# Fitting a minibinder to a plant F-box/kelch-repeat protein

Let's begin with a tryptophan. It sits in a loop of our target, an F-box/kelch-repeat protein from a flowering plant, and the helix of a 65-residue minibinder settles over its broad ring. All the structures and binding effects we discuss are computed, and none is measured.

Here is the target: MNLPRFLLGSSSYGEIATVAGGMDKSGRILKSAELYNSELGAWENLSDMNLSHKRCAGFFMDGKFYVVGVISSQYELLTCGEEYNMETRVWKRINNMIPVWDEPVQQRIRPSPLVAVVNNQLYAADITTSMVKKYDKNNNTWDFVKRLPVGFKSSNGWGFAFKACGDKLLVVGGHRGTDGEVIMLHSWRPEDGNGEGPEWDVLSIIERVGGFVYNCAVKGC

And here is the starting binder: MKKYDVVIHIIHAPGLTADEYMERILSSGNERRLSSEKLDDDGVFHVSKTGDPDAKVSRETVRIN

A model of the two together, with the target as the first chain:
């Protein structure tokens, strides 16, 4: 990266990686964004976003880069997203794109949004209400599509990751079971879930007492 | 069938939940101590360090189809 960043939004798509927003070493909340092209081996500075974003999430959808949520430079809750057009190199603001999570007293400690894209469809996981929602781009609304696995627990939503892996959604995080707490990796294929009960496949169980998930990355072969 | 590696990054902070740990870091203004993320060879971005000198970090890799 040309500029060191913390709490940024990031995504990858083919040979391109992007990073946007976050916070620099001085504590400034950034509007800037950068693109890495692996064929060129270099970072390129993009145009500035319309707002500063930290604890945001980035993703690719419809051939465009998106940044959503959550904390502005004034430490206020952001419900907007921004869409970057790769051809025009312009950011467009989308008002009320990400749901307001909750209570003002918790806004300063909110995690980044748990979002992932499968088959060009945007999904969000809300650990505290145990929901997965699907974005309706035409109406700028979210529909409930799946309950999260039973036993996940968090007051503010830290300690979880939500990722796309092929045609599946992955959720990973701390899970209270009958024999204590573990970290569990679950998967669900959105195209299989219509009309079915809330069944996730358990892919792995990690026995890490006193540990919690900080981040997750998915690498294809 | 395509295969994937899922790399899970874990912070070890015995006696604290993830919410409690992050509340302390964020409320104290110490969030600048979080490590920068690192791009891997496949262009996937991951966190390599927390910035908390007392925290221990580990990674677990799960291969899936």

Binder A18, D19, M22 and L26 gather around that tryptophan, target W158. Nearby, the binder's first strand pairs with the target backbone from F212 to K219. Each candidate is built on the best design so far and compared with it.

## 1. L16→P and E37→R

We start with L16→P in a loop and E37→R in the second strand, and predicted affinity holds about level. Binder position 16 goes from no steady contact to grazing target R176. At 37, either charge only brushes target L8, S10 and N215, so these side chains probably contribute little here. We keep the starting design.

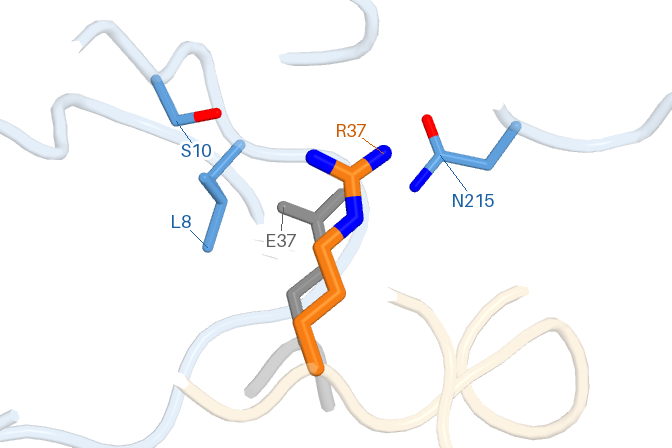
E37→R, with the old side chain in gray, the new one in orange, and target L8, S10 and N215 in blue. Throughout, dashed lines are the polar contacts of just the one model drawn; some don't hold up in repeat predictions, and the text doesn't count them.

## 2. I11→S and R32→E

With I11→S in the first strand and R32→E in a loop, the modelled interface deteriorates. Serine preserves the backbone hydrogen bond to target F212 and still meets F212 and Y214, but offers those rings less nonpolar surface. Arginine rests against target M23 and G27, whereas glutamate only skims that region. Either substitution could be responsible, and we keep neither.

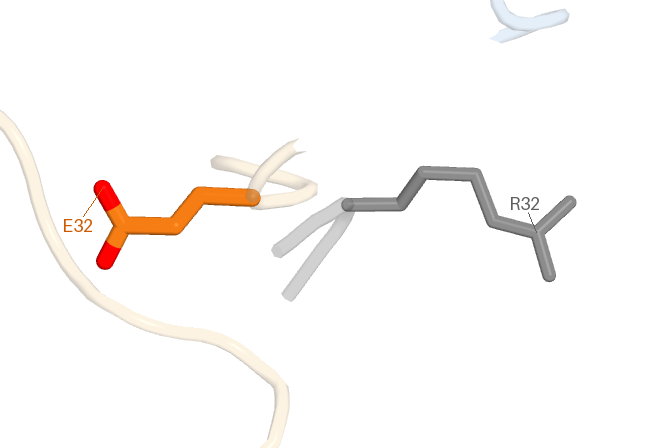
R32→E, with the old binder overlaid on the new pose and no target residue near enough to draw.

## 3. F45→I

Now F45→I, in the third strand, leaves the modelled interaction about as strong. Phenylalanine lies against target M1, L8, S10, V19 and W43, while isoleucine merely grazes target N215. The contacts don't explain why giving up that patch costs so little. Binder F45 stays.

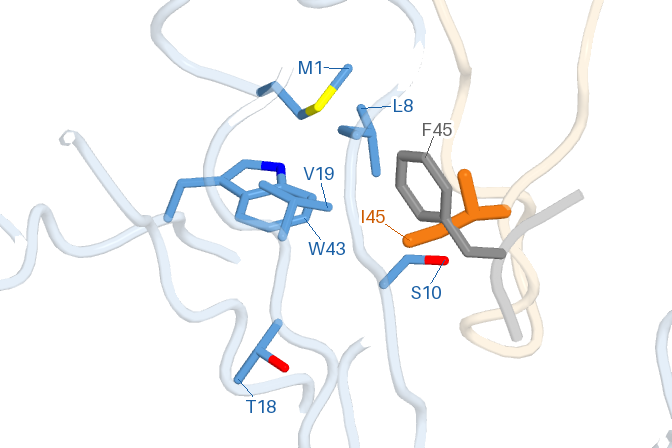
F45→I beside target M1, L8, S10, V19 and W43.

## 4. Y4→F and D19→A

Take Y4→F in the first strand with D19→A in the helix, and predicted affinity hardly moves. Phenylalanine keeps most of tyrosine's packing, including target C165 and V218. Alanine gives up aspartate's hydrogen bonds to the target loop from S154 to W158, though it still nestles there. Perhaps those bonds only just repay the cost of taking a charge out of water. Neither substitution is retained.

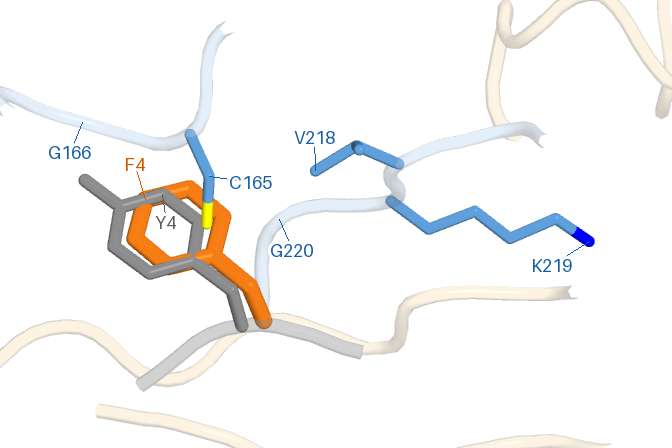
Y4→F among target C165, G166, V218, K219 and G220.

## 5. L26→E

The helix substitution L26→E is about as likely to bind, by the model. Leucine leans on target R55, I109 and W158, and glutamate trades that packing for a salt bridge with R55. The gain plausibly offsets the loss. We stay with leucine.

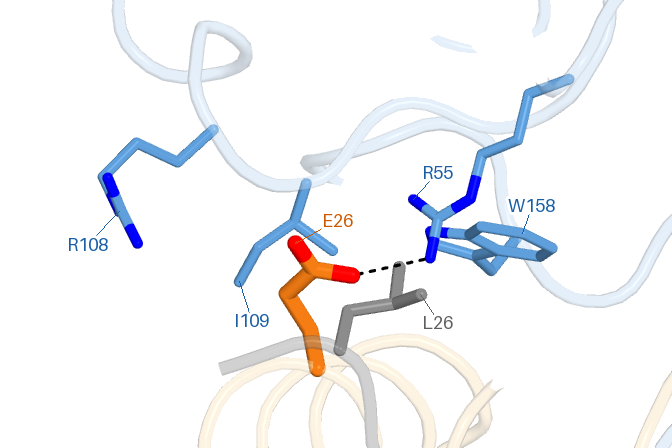
L26→E near target R55, R108, I109 and W158.

## 6. K2→H and Y4→E

Near the binder's N-terminus, K2→H and Y4→E leave predicted affinity much the same. Position 2 only brushes the target's end either way. At 4, glutamate keeps target C165 but loses the ring's contacts with G166 and V218 through G220, suggesting that the ring is dispensable. The starting design stands.

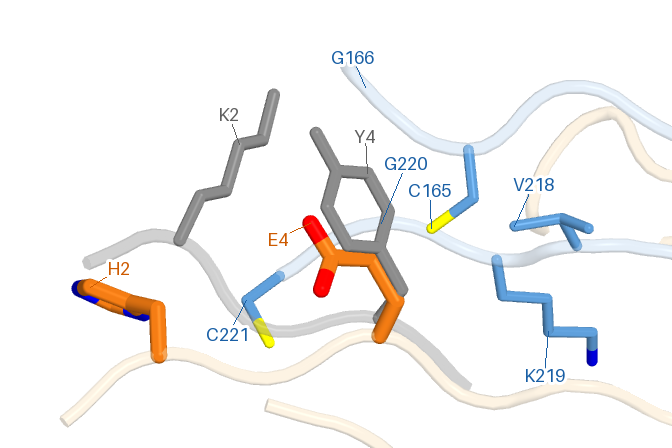
Y4→E and K2→H with target C165, G166 and V218 through C221.

## 7. E23→L and V47→L

Next come E23→L in the helix and V47→L in the third strand, and the modelled interface is no better or worse. Both residues at 23 touch target I109. At 47, the longer leucine keeps target Y214 and loses N215. The added hydrocarbon finds no new partner, which may explain the tie. We set both aside.

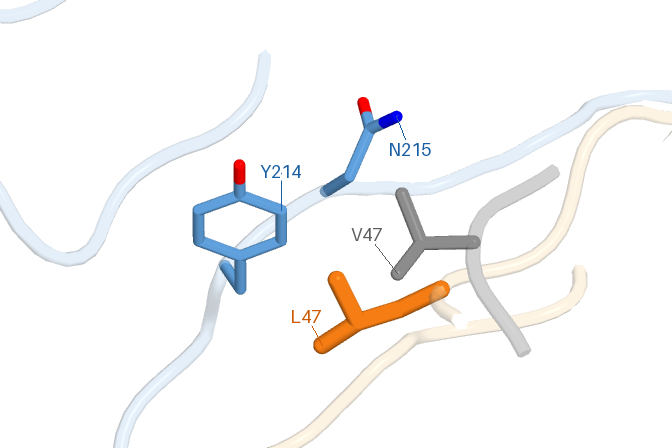
V47→L beside target Y214 and N215.

## 8. D41→K

What about D41→K? Predicted affinity is essentially unchanged. This reverses a charge in a binder loop, but neither side chain makes steady contact with the target, so there is probably little to gain or lose directly. We continue from the starting design.

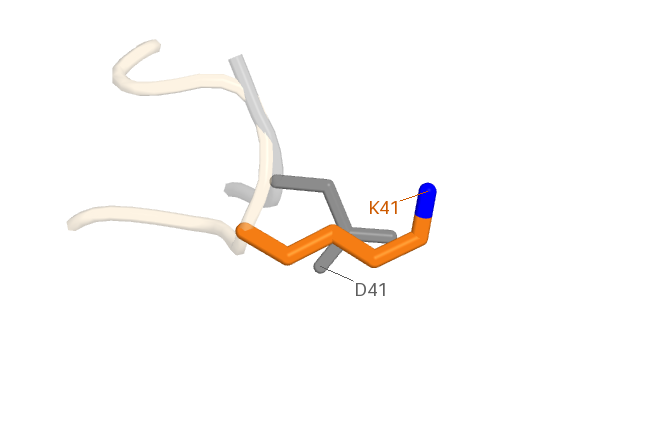
D41→K, with no target residue close enough to show.

## 9. V7→Y and F45→V

Pair V7→Y with F45→V, and the modelled interaction keeps roughly its strength. In the first strand, tyrosine retains the backbone hydrogen bond to target A217 and adds packing against it. Valine at 45 loses the patch around target V19 and W43. These effects might cancel, or both might be small, as the earlier isoleucine at 45 suggests. We leave this candidate behind.

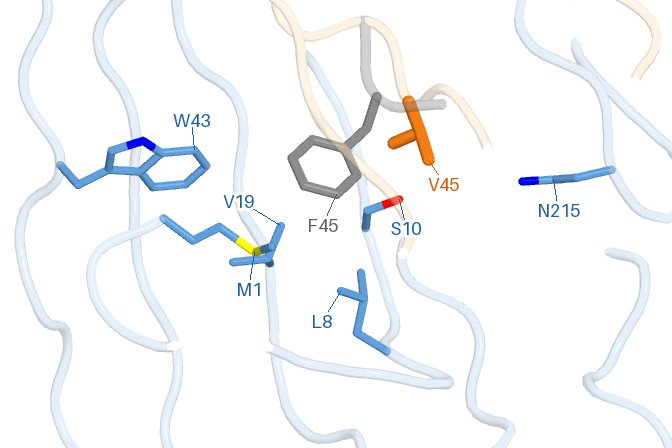
F45→V with target M1, L8, S10, V19, W43 and N215.

## 10. S36→E and V44→T

With S36→E in a loop and V44→T in the third strand, predicted affinity stays about where it is. Position 36 loses only faint contact with target R5 and F6. Threonine, shaped like valine but more polar, shifts from target A217 and V218 to K219, apparently an even exchange. Neither goes forward.

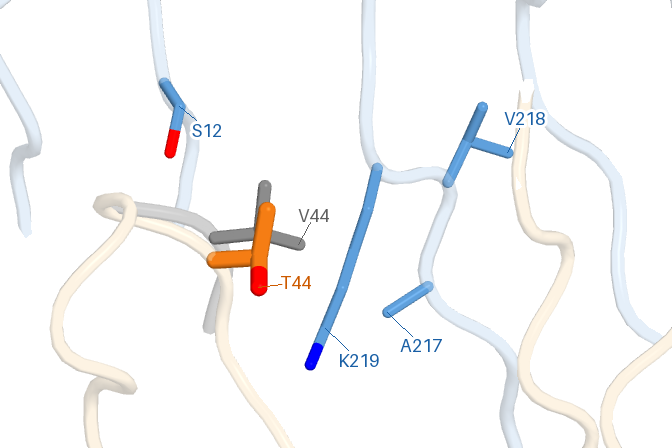
V44→T near target S12, A217, V218 and K219.

## 11. L39→I and V47→P

Two strand substitutions, L39→I and V47→P, give a candidate about equally likely to bind, by the model. Isoleucine loses leucine's contact with target Y36 and W43. Proline keeps target Y214 but loses N215, and it usually suits strands poorly. The contacts leave this tolerance unexplained, and our reference remains the starting design.

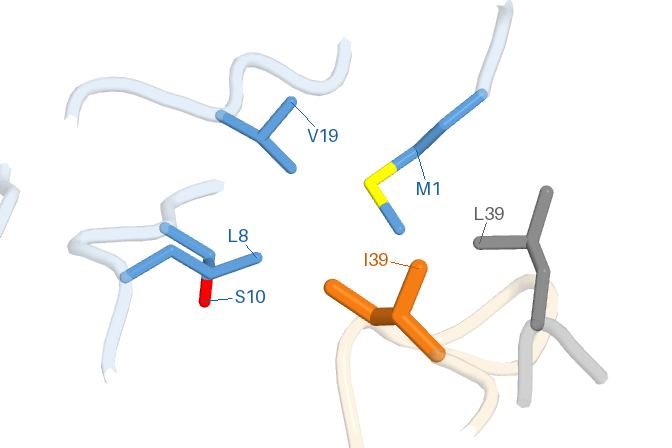
L39→I, with the old binder overlaid on the new pose, near target M1, L8, S10 and V19.

## 12. V7→Y and D41→K

Combine V7→Y with D41→K, and predicted affinity rises. Tyrosine again adds packing against target A217, which binder V44 now leaves, while lysine still has no steady partner.

Recall that D41→K alone is neutral, as is V7→Y alongside F45→V. Perhaps the larger ring helps when binder F45 is intact, or perhaps it needs the lysine. We never see tyrosine alone, so we cannot assign the credit. Both go into the best design so far.

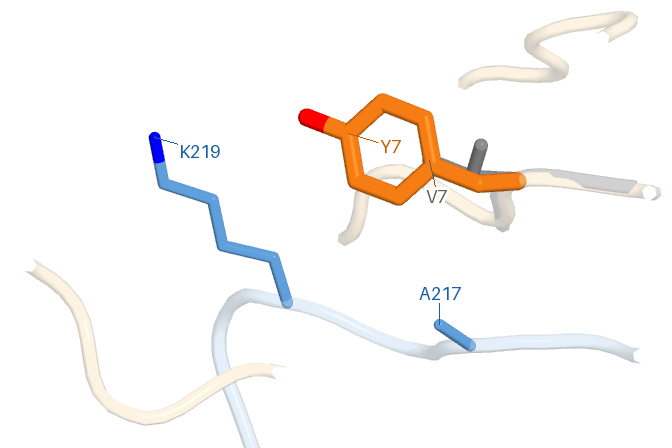
V7→Y beside target A217 and K219.

## 13. I64→M

On that background, I64→M in the fourth strand makes little difference to predicted affinity. Branched isoleucine and flexible methionine both sit against target C165, L170 and L203, so this nonpolar patch seems to accept either shape. We keep isoleucine.

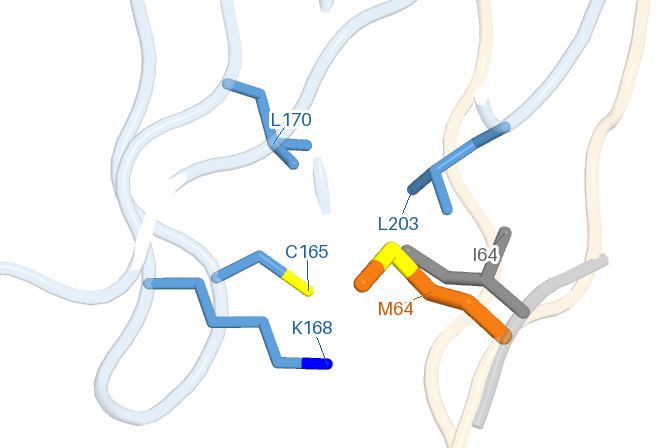
I64→M among target C165, K168, L170 and L203.

## 14. T17→Y

Just before the helix, T17→Y leaves the modelled interaction about level. Threonine grazes target F212, while tyrosine reaches target R176 and E181. Meanwhile, binder D19 gains a hydrogen bond to target S155 but loses those to the backbone of N156, G157 and W158. The changes may balance, and threonine stays.

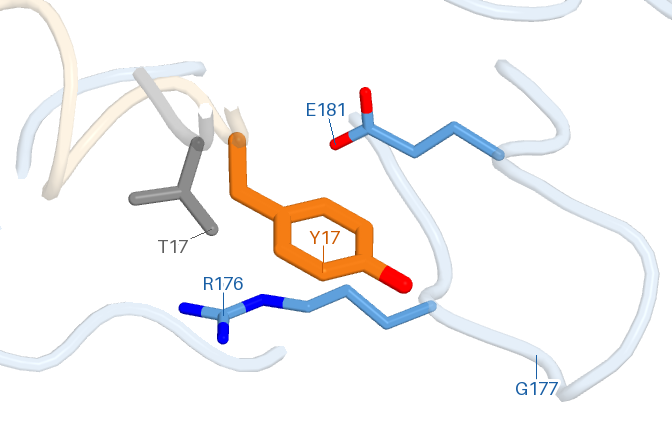
T17→Y near target R176, G177 and E181.

## 15. S35→P

With S35→P in a binder loop, predicted affinity increases sharply. Serine only brushes target Y214, whereas proline sets its nonpolar ring against that aromatic side chain. Proline also restricts the backbone, which may hold the loop in a suitable shape. Consistent with that, binder E37 now rests against target L8, and binder F45 reaches target S11, although binder Y7 loses its packing with target A217. This substitution comes alone, so it earns the credit, and we keep it.

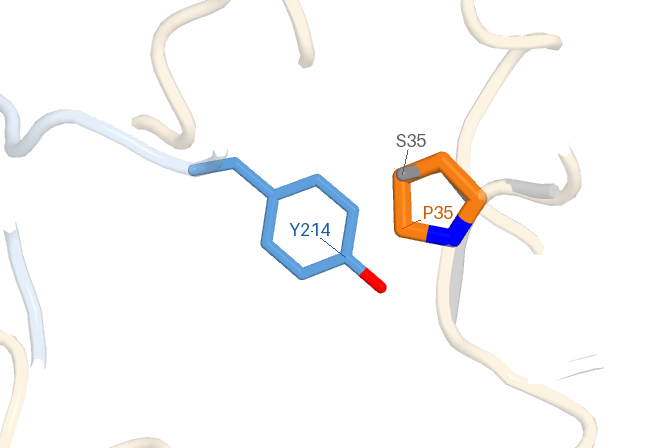
S35→P beside target Y214.

## What this target wants

The best design overall carries V7→Y, S35→P and D41→K, and it is far more likely to bind than the start, by the model.

Its sequence is: MKKYDVYIHIIHAPGLTADEYMERILSSGNERRLPSEKLDKDGVFHVSKTGDPDAKVSRETVRIN

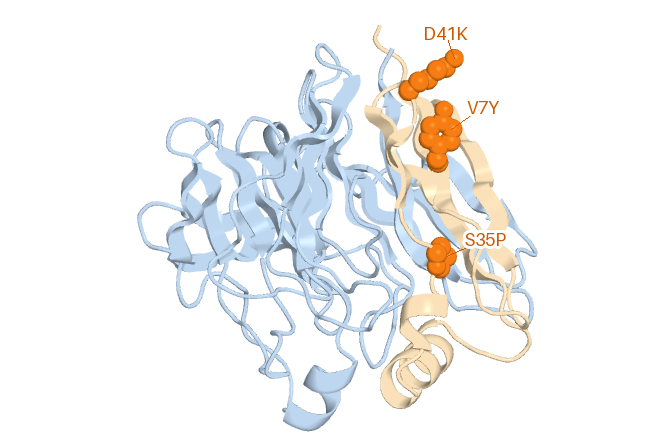
The final complex, with the target in pale blue, the binder in pale orange, and side chains that differ from the start as orange spheres.

So what do the predictions favor? The final interface, modelled with confidence, centers on a strand paired with the target backbone, with nonpolar binder V6, I8, I10 and I11 covering target residues such as L170, V172, I183 and F212. Binder A18, M22 and L26 cover target W158. Of these positions, only 11 and 26 are varied, so the others' roles are inferred from structure.

The clearest preference is for proline at binder 35, against target Y214. Tyrosine at 7 and lysine at 41 are favored as a pair. There is latitude at binder 4, 19, 45 and 47, while 26 accepts leucine or a salt-bridging glutamate, and 64 accepts either nonpolar side chain tried.

What the predictions disfavor is a small polar residue at binder 11 combined with an acid at 32. They favor keeping isoleucine against target F212 and Y214, and arginine beside target M23.